# Fitting a minibinder to a ferredoxin

The target is a ferredoxin from Sediminispirochaeta, a member of a family of small iron-sulfur proteins that carry electrons. The site consists mostly of loops, with a short stretch of helix at one edge.

The target sequence, possibly one domain of the protein: MKYRIEIDKDVCIACGLCEHQFPNYFTIGRSHAEYLGSQPLTVEDEVTAERLDRLGQECPTSALLIVSSSSTVLR

The starting binder, 90 residues long: SDDFAIYIKAQTLLVKYLAENVSDEELEKMENIGDDEEIQEILEELAEENPELAEVLEELEEISPGLMRRVIENFRRQARAVRKLRRRRQ

Predicted starting complex, target first:
Amino acid sequence: MKYRIEIDKDVCIACGLCEHQFPNYFTIGRSHAEYLGSQPLTVEDEVTAERLDRLGQECPTSALLIVSSSSTVLR
Amino acid sequence: SDDFAIYIKAQTLLVKYLAENVSDEELEKMENIGDDEEIQEILEELAEENPELAEVLEELEEISPGLMRRVIENFRRQARAVRKLRRRRQ
Repeated sequence: MKYRIEIDKDVCIACGLCEHQFPNYFTIGRSHAEYLGSQPLTVEDEVTAERLDRLGQECPTSALLIVSSSSTVLR
Repeated sequence: SDDFAIYIKAQTLLVKYLAENVSDEELEKMENIGDDEEIQEILEELAEENPELAEVLEELEEISPGLMRRVIENFRRQARAVRKLRRRRQ
């Protein structure tokens, strides 16, 4: 599965959830999260894909936008 | 163990409360508060109005004062974020 990962810096509150769950993909700067990975992100493992989708849902302000290639919203 | 999960719950409850109950004018004032003691007083007032928030904040302060300080430090960003999200719903 391929994902486009975006962080909306205007609404990110730097809570640290994404860094906590995926420290290889995210770091928290002074004022917002930064994405460190490839664009698009290729995820072969179904468990990892489910965790990533759950992370997007758990972001307090929905600043973390995780959109798969199967999404009709971004076609 | 569960202190980070409680911290995230506090952040989420605060964002939801601000989005549902606080005017844009008040959010603008909150965004610009420079004194963390004043923010702490506001959080205490909000907790009086929301039992679930009160429970989570009390537990967080007890188990991780450091993460509670992060909630206070993030409060201005929460107010700003809520204002930005409201503008996008137009």

Every structure and every effect on binding described here is a computational prediction, not a measurement.

The target's loop from Asp8 to Gly16 runs through the site and leads into the helix bearing Leu17 and His20. Binder helix 1 lies against the target's Ile13, Cys15, Gly16, Leu17, His20 and Thr61, while binder helix 5 follows the loop from Cys15 back to Asp8. Each trial makes one or more replacements in the current lead, which is initially the starting binder.

## Helix 1 and its neighbours at the site

Would Y7S be expected to raise or lower binding to the target? Lower it, most likely. The binder's Tyr7, on helix 1, rests against the target's Cys15 and hydrogen-bonds to its backbone, whereas the much shorter serine makes no steady contact. Elsewhere, binder Arg77 loses its hydrogen bond to the backbone of target Ile13. The binder's Gln11 and Asn74 gain contacts with the target's Cys15 and Ala14 respectively, but in this design they apparently do not compensate.

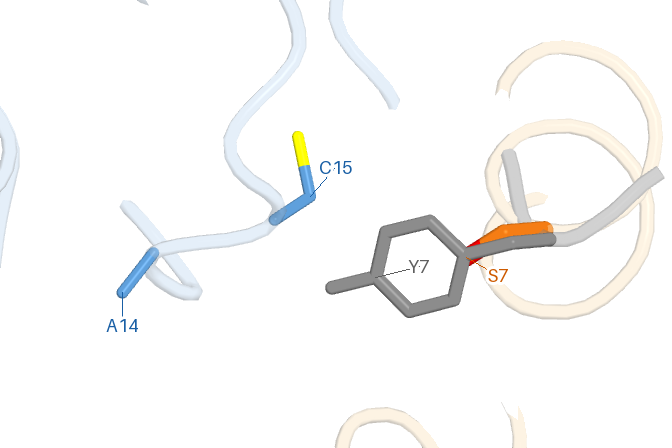
Y7S beside target Ala14 and Cys15, with the old side chain in gray, the new one in orange and target residues in blue. Here and below, any dashes link polar atoms that lie close in one sampled model; the description keeps to bonds found in a majority of the models.

Does F4T make the binder stickier? No, it is predicted to be far less sticky. The ring of binder Phe4, also on helix 1, covers the target's Gly16, Leu17 and His20, while threonine reaches only His20. Neighbouring contacts rearrange, and binder Tyr7 loses its hydrogen bond to target Cys15. A small, branched side chain probably cannot span this patch.

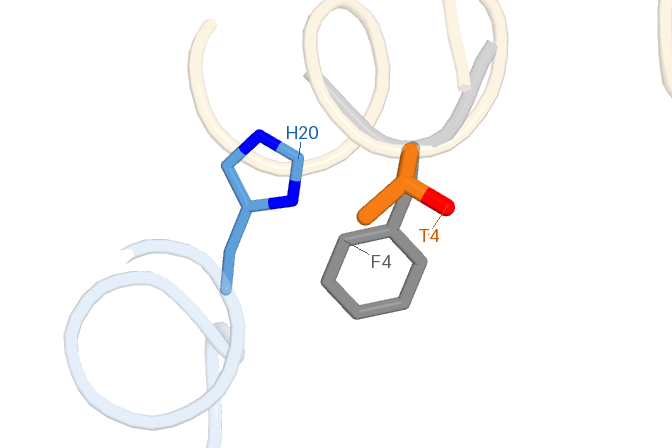
F4T near target His20, with the old binder laid onto the new pose.

Does I8F+Q11F+A81E+R88F improve or worsen binding? It greatly worsens predicted binding. In the current lead, binder Ile8 touches target Cys15 and Leu17, and binder Gln11 touches target Ile13. On helix 5, Ala81 meets target Val11 and Arg88 pairs with target Asp8 and Asp10. The variant cannot be placed reliably on the target, so its contacts are unknown. Crowding by the rings or a charge beside a nonpolar surface could be responsible, but no single replacement can be blamed.

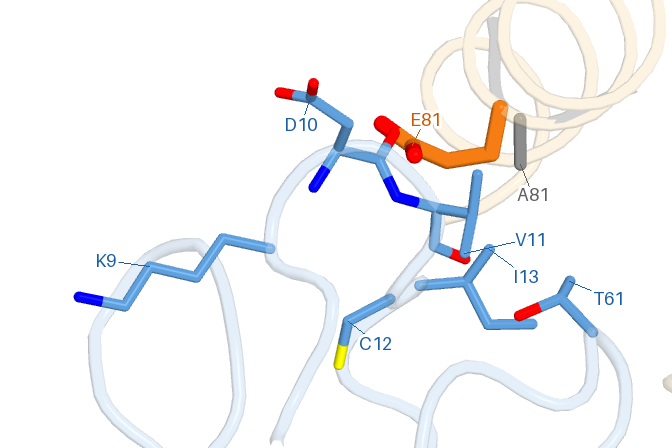
A81E with target Lys9, Asp10, Val11, Cys12, Ile13 and Thr61, the variant laid onto the earlier design's pose.

With Y7K+L43I+Q78M+L85I, does the binder become less sticky? Yes, it is modelled as less sticky. Binder Lys7 keeps the hydrogen bond to target Cys15 but lacks the ring's packing. Binder Met78 touches target Ile13 as glutamine does, Ile85 only grazes target Val11 and Thr61, and position 43 on helix 3 makes no steady contact either way. The binder's Arg70 and Arg77 also lose hydrogen bonds to the target backbone at Cys15 and Ile13. These losses plausibly add up, though their shares are unknown.

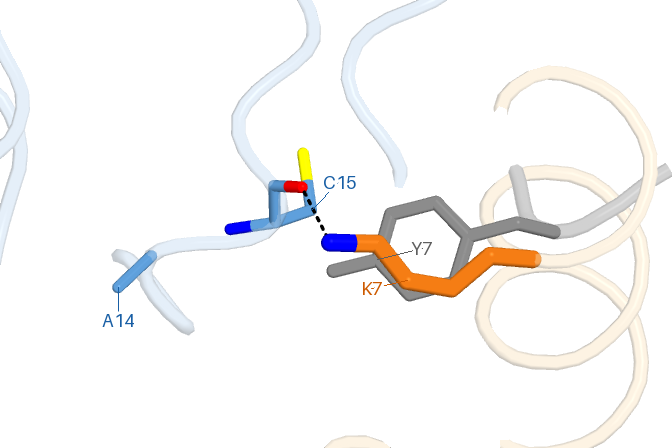
Y7K beside target Ala14 and Cys15.

## The end of helix 5

Does L85I alone help or harm binding? Neither, really, according to the prediction. Leucine and isoleucine at binder position 85 both lie against the target's Val11, as suits nonpolar side chains of equal size. This suggests that L85I does not by itself explain the previous result. The starting binder remains the current lead.

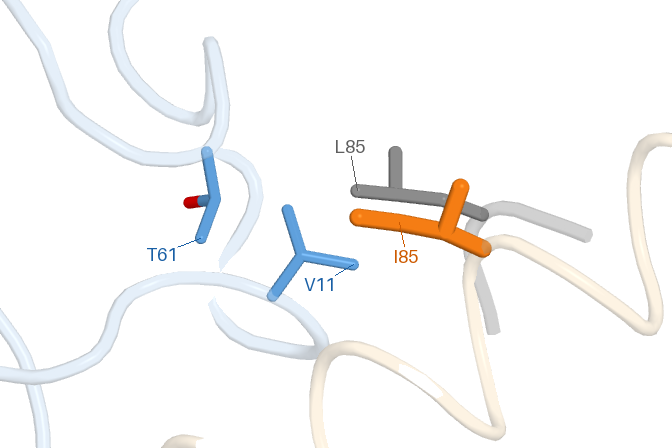
L85I beside target Val11 and Thr61.

Relative to the current lead, would R88K be expected to raise or lower binding? Neither; it would likely leave binding unchanged. Binder Arg88 forms salt bridges with the target's Asp8 and Asp10, while lysine pairs with Asp8 alone. Keeping a positive charge near this acidic edge seems to be enough. With nothing gained, Arg88 stays.

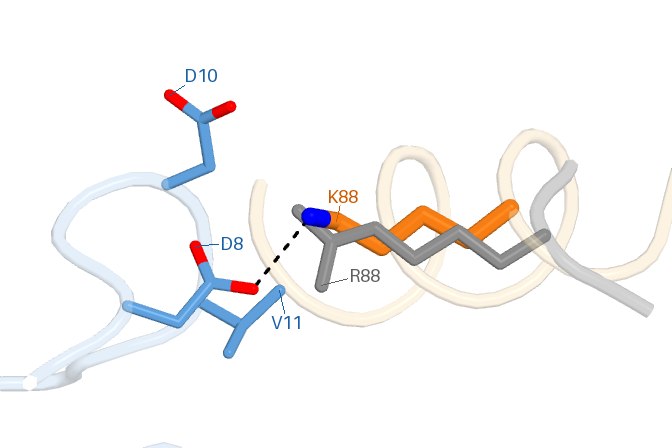
R88K beside target Asp8, Asp10 and Val11.

Does K84V make the binder stickier? Yes, it is predicted to be stickier. Binder Lys84 only brushes the target's Asp10 and Val11, forming no steady salt bridge despite the nearby acid. Valine settles against Val11. A compact nonpolar group probably covers that side chain better than a long, flexible, charged one. K84V is carried forward in the current lead.

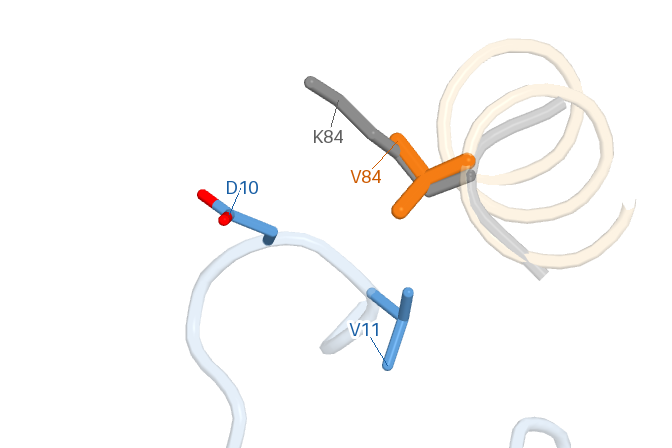
K84V beside target Asp10 and Val11.

## Along the target's loop and helix

Does D2Q+Q11H+R77N+Q78M improve or worsen binding? It improves computed binding. Binder His11 keeps glutamine's contact with target Ile13 and adds Cys15 and Pro60. Binder Arg77, which in the current lead lies against target Ile13 and Ala14, gives way to an asparagine that hydrogen-bonds to the target backbone at Ile13 and Arg30 and touches Ile13 and Ser31. Binder Met78 stays on target Ile13, and position 2 makes no steady contact before or after.

Further hydrogen bonds to the target backbone appear, from binder Asn74 to Ala14 and from binder Arg80 to Cys12 and Ser31. Loops often leave backbone groups available to polar partners, so this network is a plausible source of the gain, although no replacement is isolated. All four join K84V in the current lead.

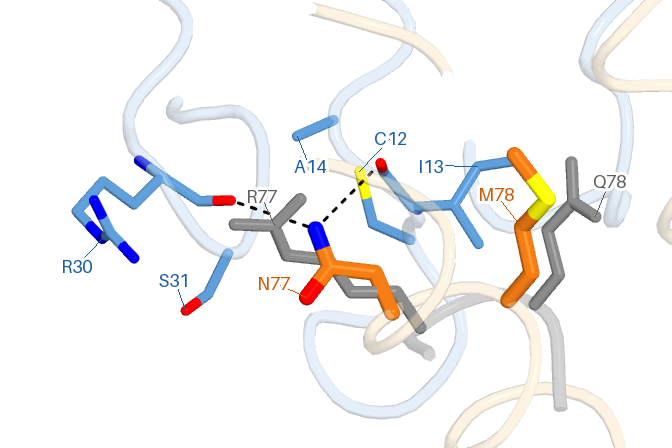
R77N and Q78M beside target Cys12, Ile13, Ala14, Arg30 and Ser31.

With F4M, does the binder become less sticky? No, it is expected to be about equally sticky. Binder Met4 gives up target Gly16 but still reaches Leu17 and His20. Set beside the threonine result, this suggests that the position needs nonpolar reach more than an aromatic ring. Phe4 is retained.

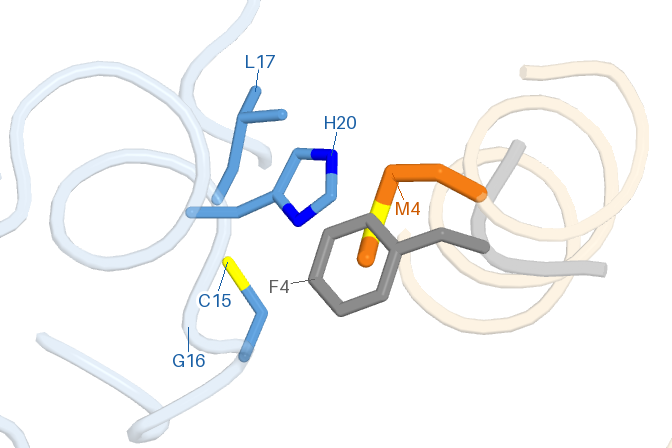
F4M beside target Cys15, Gly16, Leu17 and His20.

Does Y7S+G34E+I63E+L85I help or harm binding? Neither, really, in the prediction. Binder Ser7 again loses target Cys15, Ile85 keeps target Val11, and Asn74 gains packing against target Ala14. Binder positions 34, in a loop, and 63, on helix 4, make no steady contact in either form. The contacts do not explain why losing Tyr7 is tolerated here. The richer network on helix 5 may make it less necessary, or the accompanying replacements may compensate. None is kept.

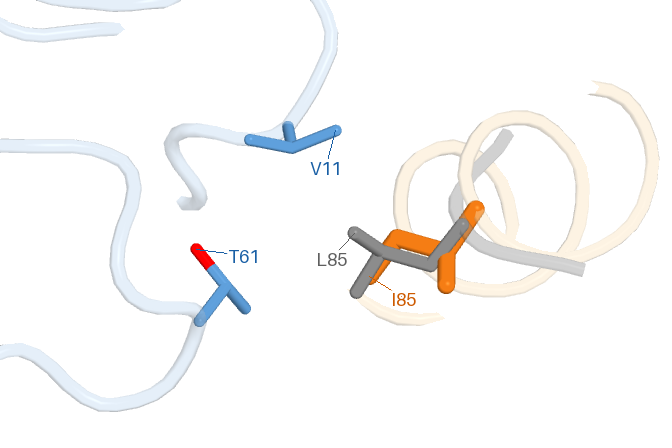
L85I beside target Val11 and Thr61.

## Around helices 1 and 5

Would K9R be expected to raise or lower binding? Most likely neither. Binder position 9 is on helix 1, but neither lysine nor arginine there engages the target steadily, and the charge is preserved. The current lead is unchanged.

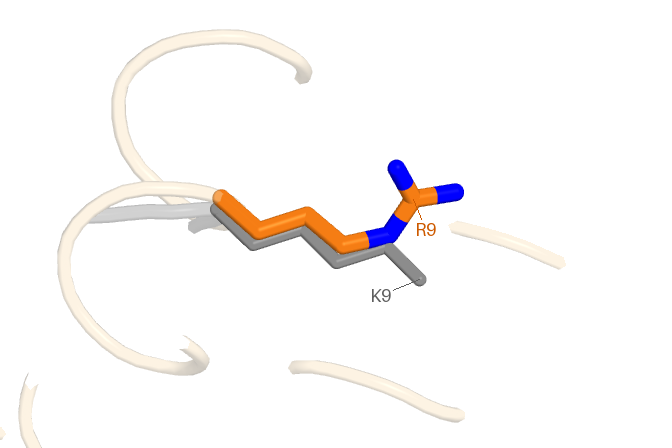
K9R, with no target residue close enough to be drawn.

Does F4Y+Y7F+M78A+A81L make the binder stickier? No, it is computed to be far less sticky. The original binder residues all touch the target: Phe4 at Gly16, Leu17 and His20, Tyr7 at Cys15, Met78 at Ile13, and Ala81 at Val11. The variant adds a hydroxyl to one ring, removes it from the other and redistributes bulk along helix 5. No trustworthy arrangement of the complex emerges, so the loss cannot be traced to a particular contact.

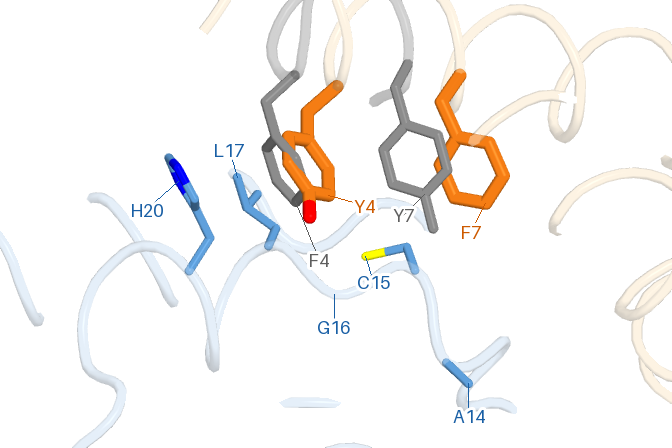
F4Y and Y7F with target Ala14, Cys15, Gly16, Leu17 and His20.

Does L67Y improve or worsen binding? Neither; it looks neutral in the model and is not kept. Binder position 67, on helix 5, has no steady target contact with either side chain. Elsewhere, binder Phe4 loses target Gly16, His11 loses target Pro60, and Arg70 loses its hydrogen bond to target Cys15. Those contacts appear dispensable in this setting.

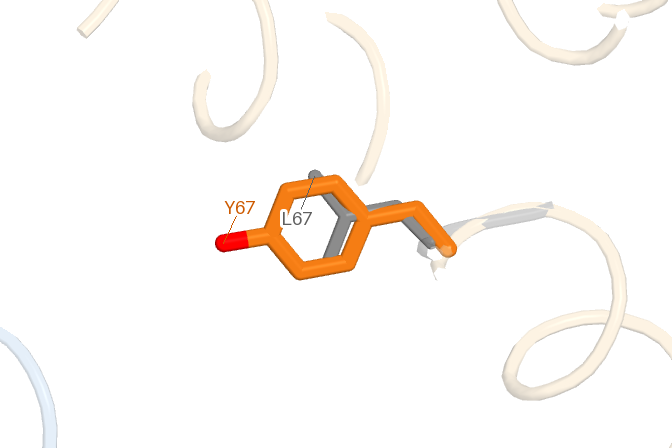
L67Y, with no target residue near enough to be shown.

With S1R+F4L+H11Q+R70Q, does the binder become less sticky? Yes, it is predicted to be much less sticky. Binder Leu4 reaches only target His20, Gln11 retains only target Ile13, and Gln70 loses arginine's hydrogen bond to target Cys15. Binder position 1 skims target His20 either way. Losing the contact between position 4 and target Leu17 echoes F4T and is a reasonable suspect, but the other losses may contribute.

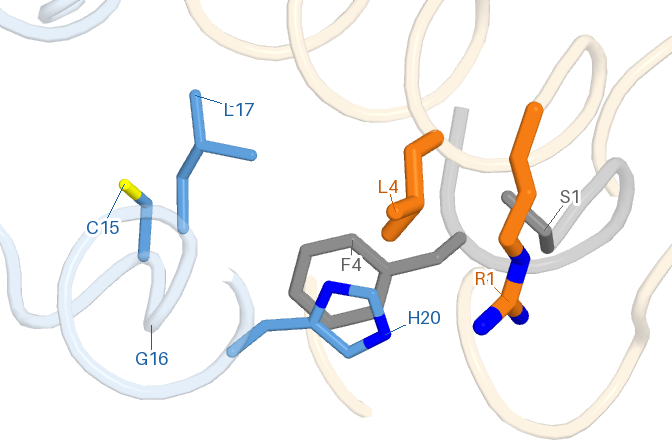
F4L and S1R with target Cys15, Gly16, Leu17 and His20.

Does Y7K+I63E+R70Q+N77E help or harm binding? It is expected to harm it. Binder Glu77 still touches target Ile13 but loses the backbone hydrogen bonds to Ile13 and Arg30 and the contact with Ser31. Unlike asparagine, a charged glutamate side chain cannot donate a hydrogen bond, which may explain this change.

At target Cys15, binder Lys7 keeps only the hydrogen bond and Gln70 lets go altogether. Binder Arg80 loses its bond to target Ser31, and Val84 its contact with target Asp10. A new bond from binder Asn74 to the backbone of target Ile13 apparently cannot offset the combined losses.

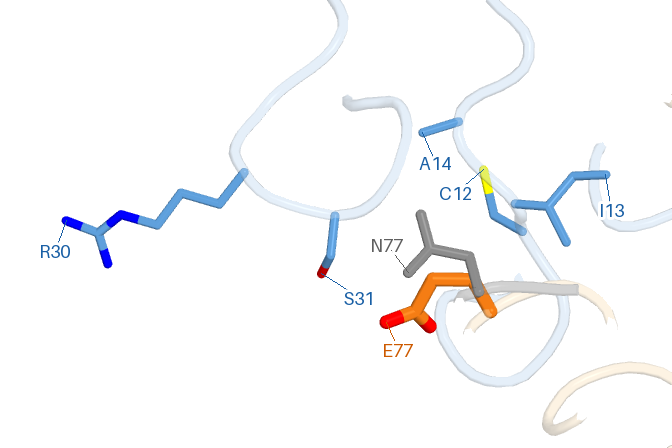
N77E beside target Cys12, Ile13, Ala14, Arg30 and Ser31.

## Helix 5 and the preceding helix

Relative to the current lead, would A81L be expected to raise or lower binding? Lower it, most likely. Binder Ala81 sits against target Val11, and leucine extends to Ile13 and Thr61 as well. However, the binder's His11, Val15 and Val84 lose their respective contacts with the target's Pro60, Thr61 and Val11. The larger side chain seems to act as a wedge, gaining contacts at its neighbours' expense. Both variants that could not be placed reliably also enlarge position 81, which fits this reading without proving it.

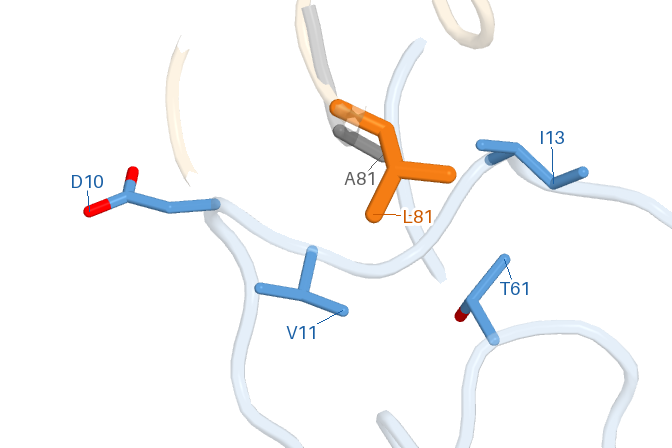
A81L beside target Asp10, Val11, Ile13 and Thr61.

Does I63E make the binder stickier? No, it is predicted to be about equally sticky. Neither isoleucine nor glutamate at this position on binder helix 4 holds a contact with the target. The decline with Y7K+I63E+R70Q+N77E therefore probably comes from its other replacements.

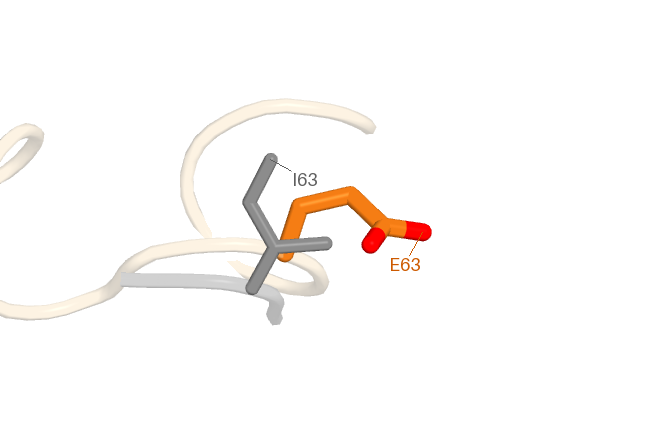
I63E, with no target residue close enough to be drawn.

## The whole interface

The best design overall is the starting binder with D2Q+Q11H+R77N+Q78M+K84V. Its predicted binding is far better than that of the start, and its interface is modelled with confidence.

Its sequence: SQDFAIYIKAHTLLVKYLAENVSDEELEKMENIGDDEEIQEILEELAEENPELAEVLEELEEISPGLMRRVIENFRNMARAVRVLRRRRQ

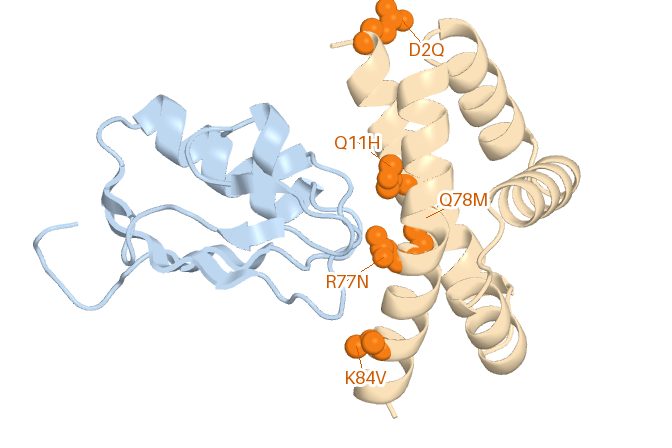
The final complex, with the target in pale blue, the binder in pale orange and the side chains that differ from the start as orange spheres.

On binder helix 1, the predictions favor a nonpolar side chain at position 4 that reaches both Leu17 and His20 of the target, as phenylalanine and methionine do. Binder Tyr7 suits target Cys15, although its importance depends on the rest of the design. Binder His11, introduced as part of a group, spans the target's Ile13, Cys15 and Pro60.

On helix 5, they favor polar side chains that can hydrogen-bond to the target's loop backbone, as Asn74, Asn77 and Arg80 do together, with Met78 resting against target Ile13. Around target Val11, they favor a small Ala81, a compact nonpolar Val84, and leucine or isoleucine at binder position 85. Either arginine or lysine at binder position 88 serves the target's acidic edge.

The predictions argue against a short side chain at binder position 4 and added bulk at 81. Less certainly, because the evidence comes from combined replacements, they also argue against an acid at 77 and against reshaping several closely fitted positions at once.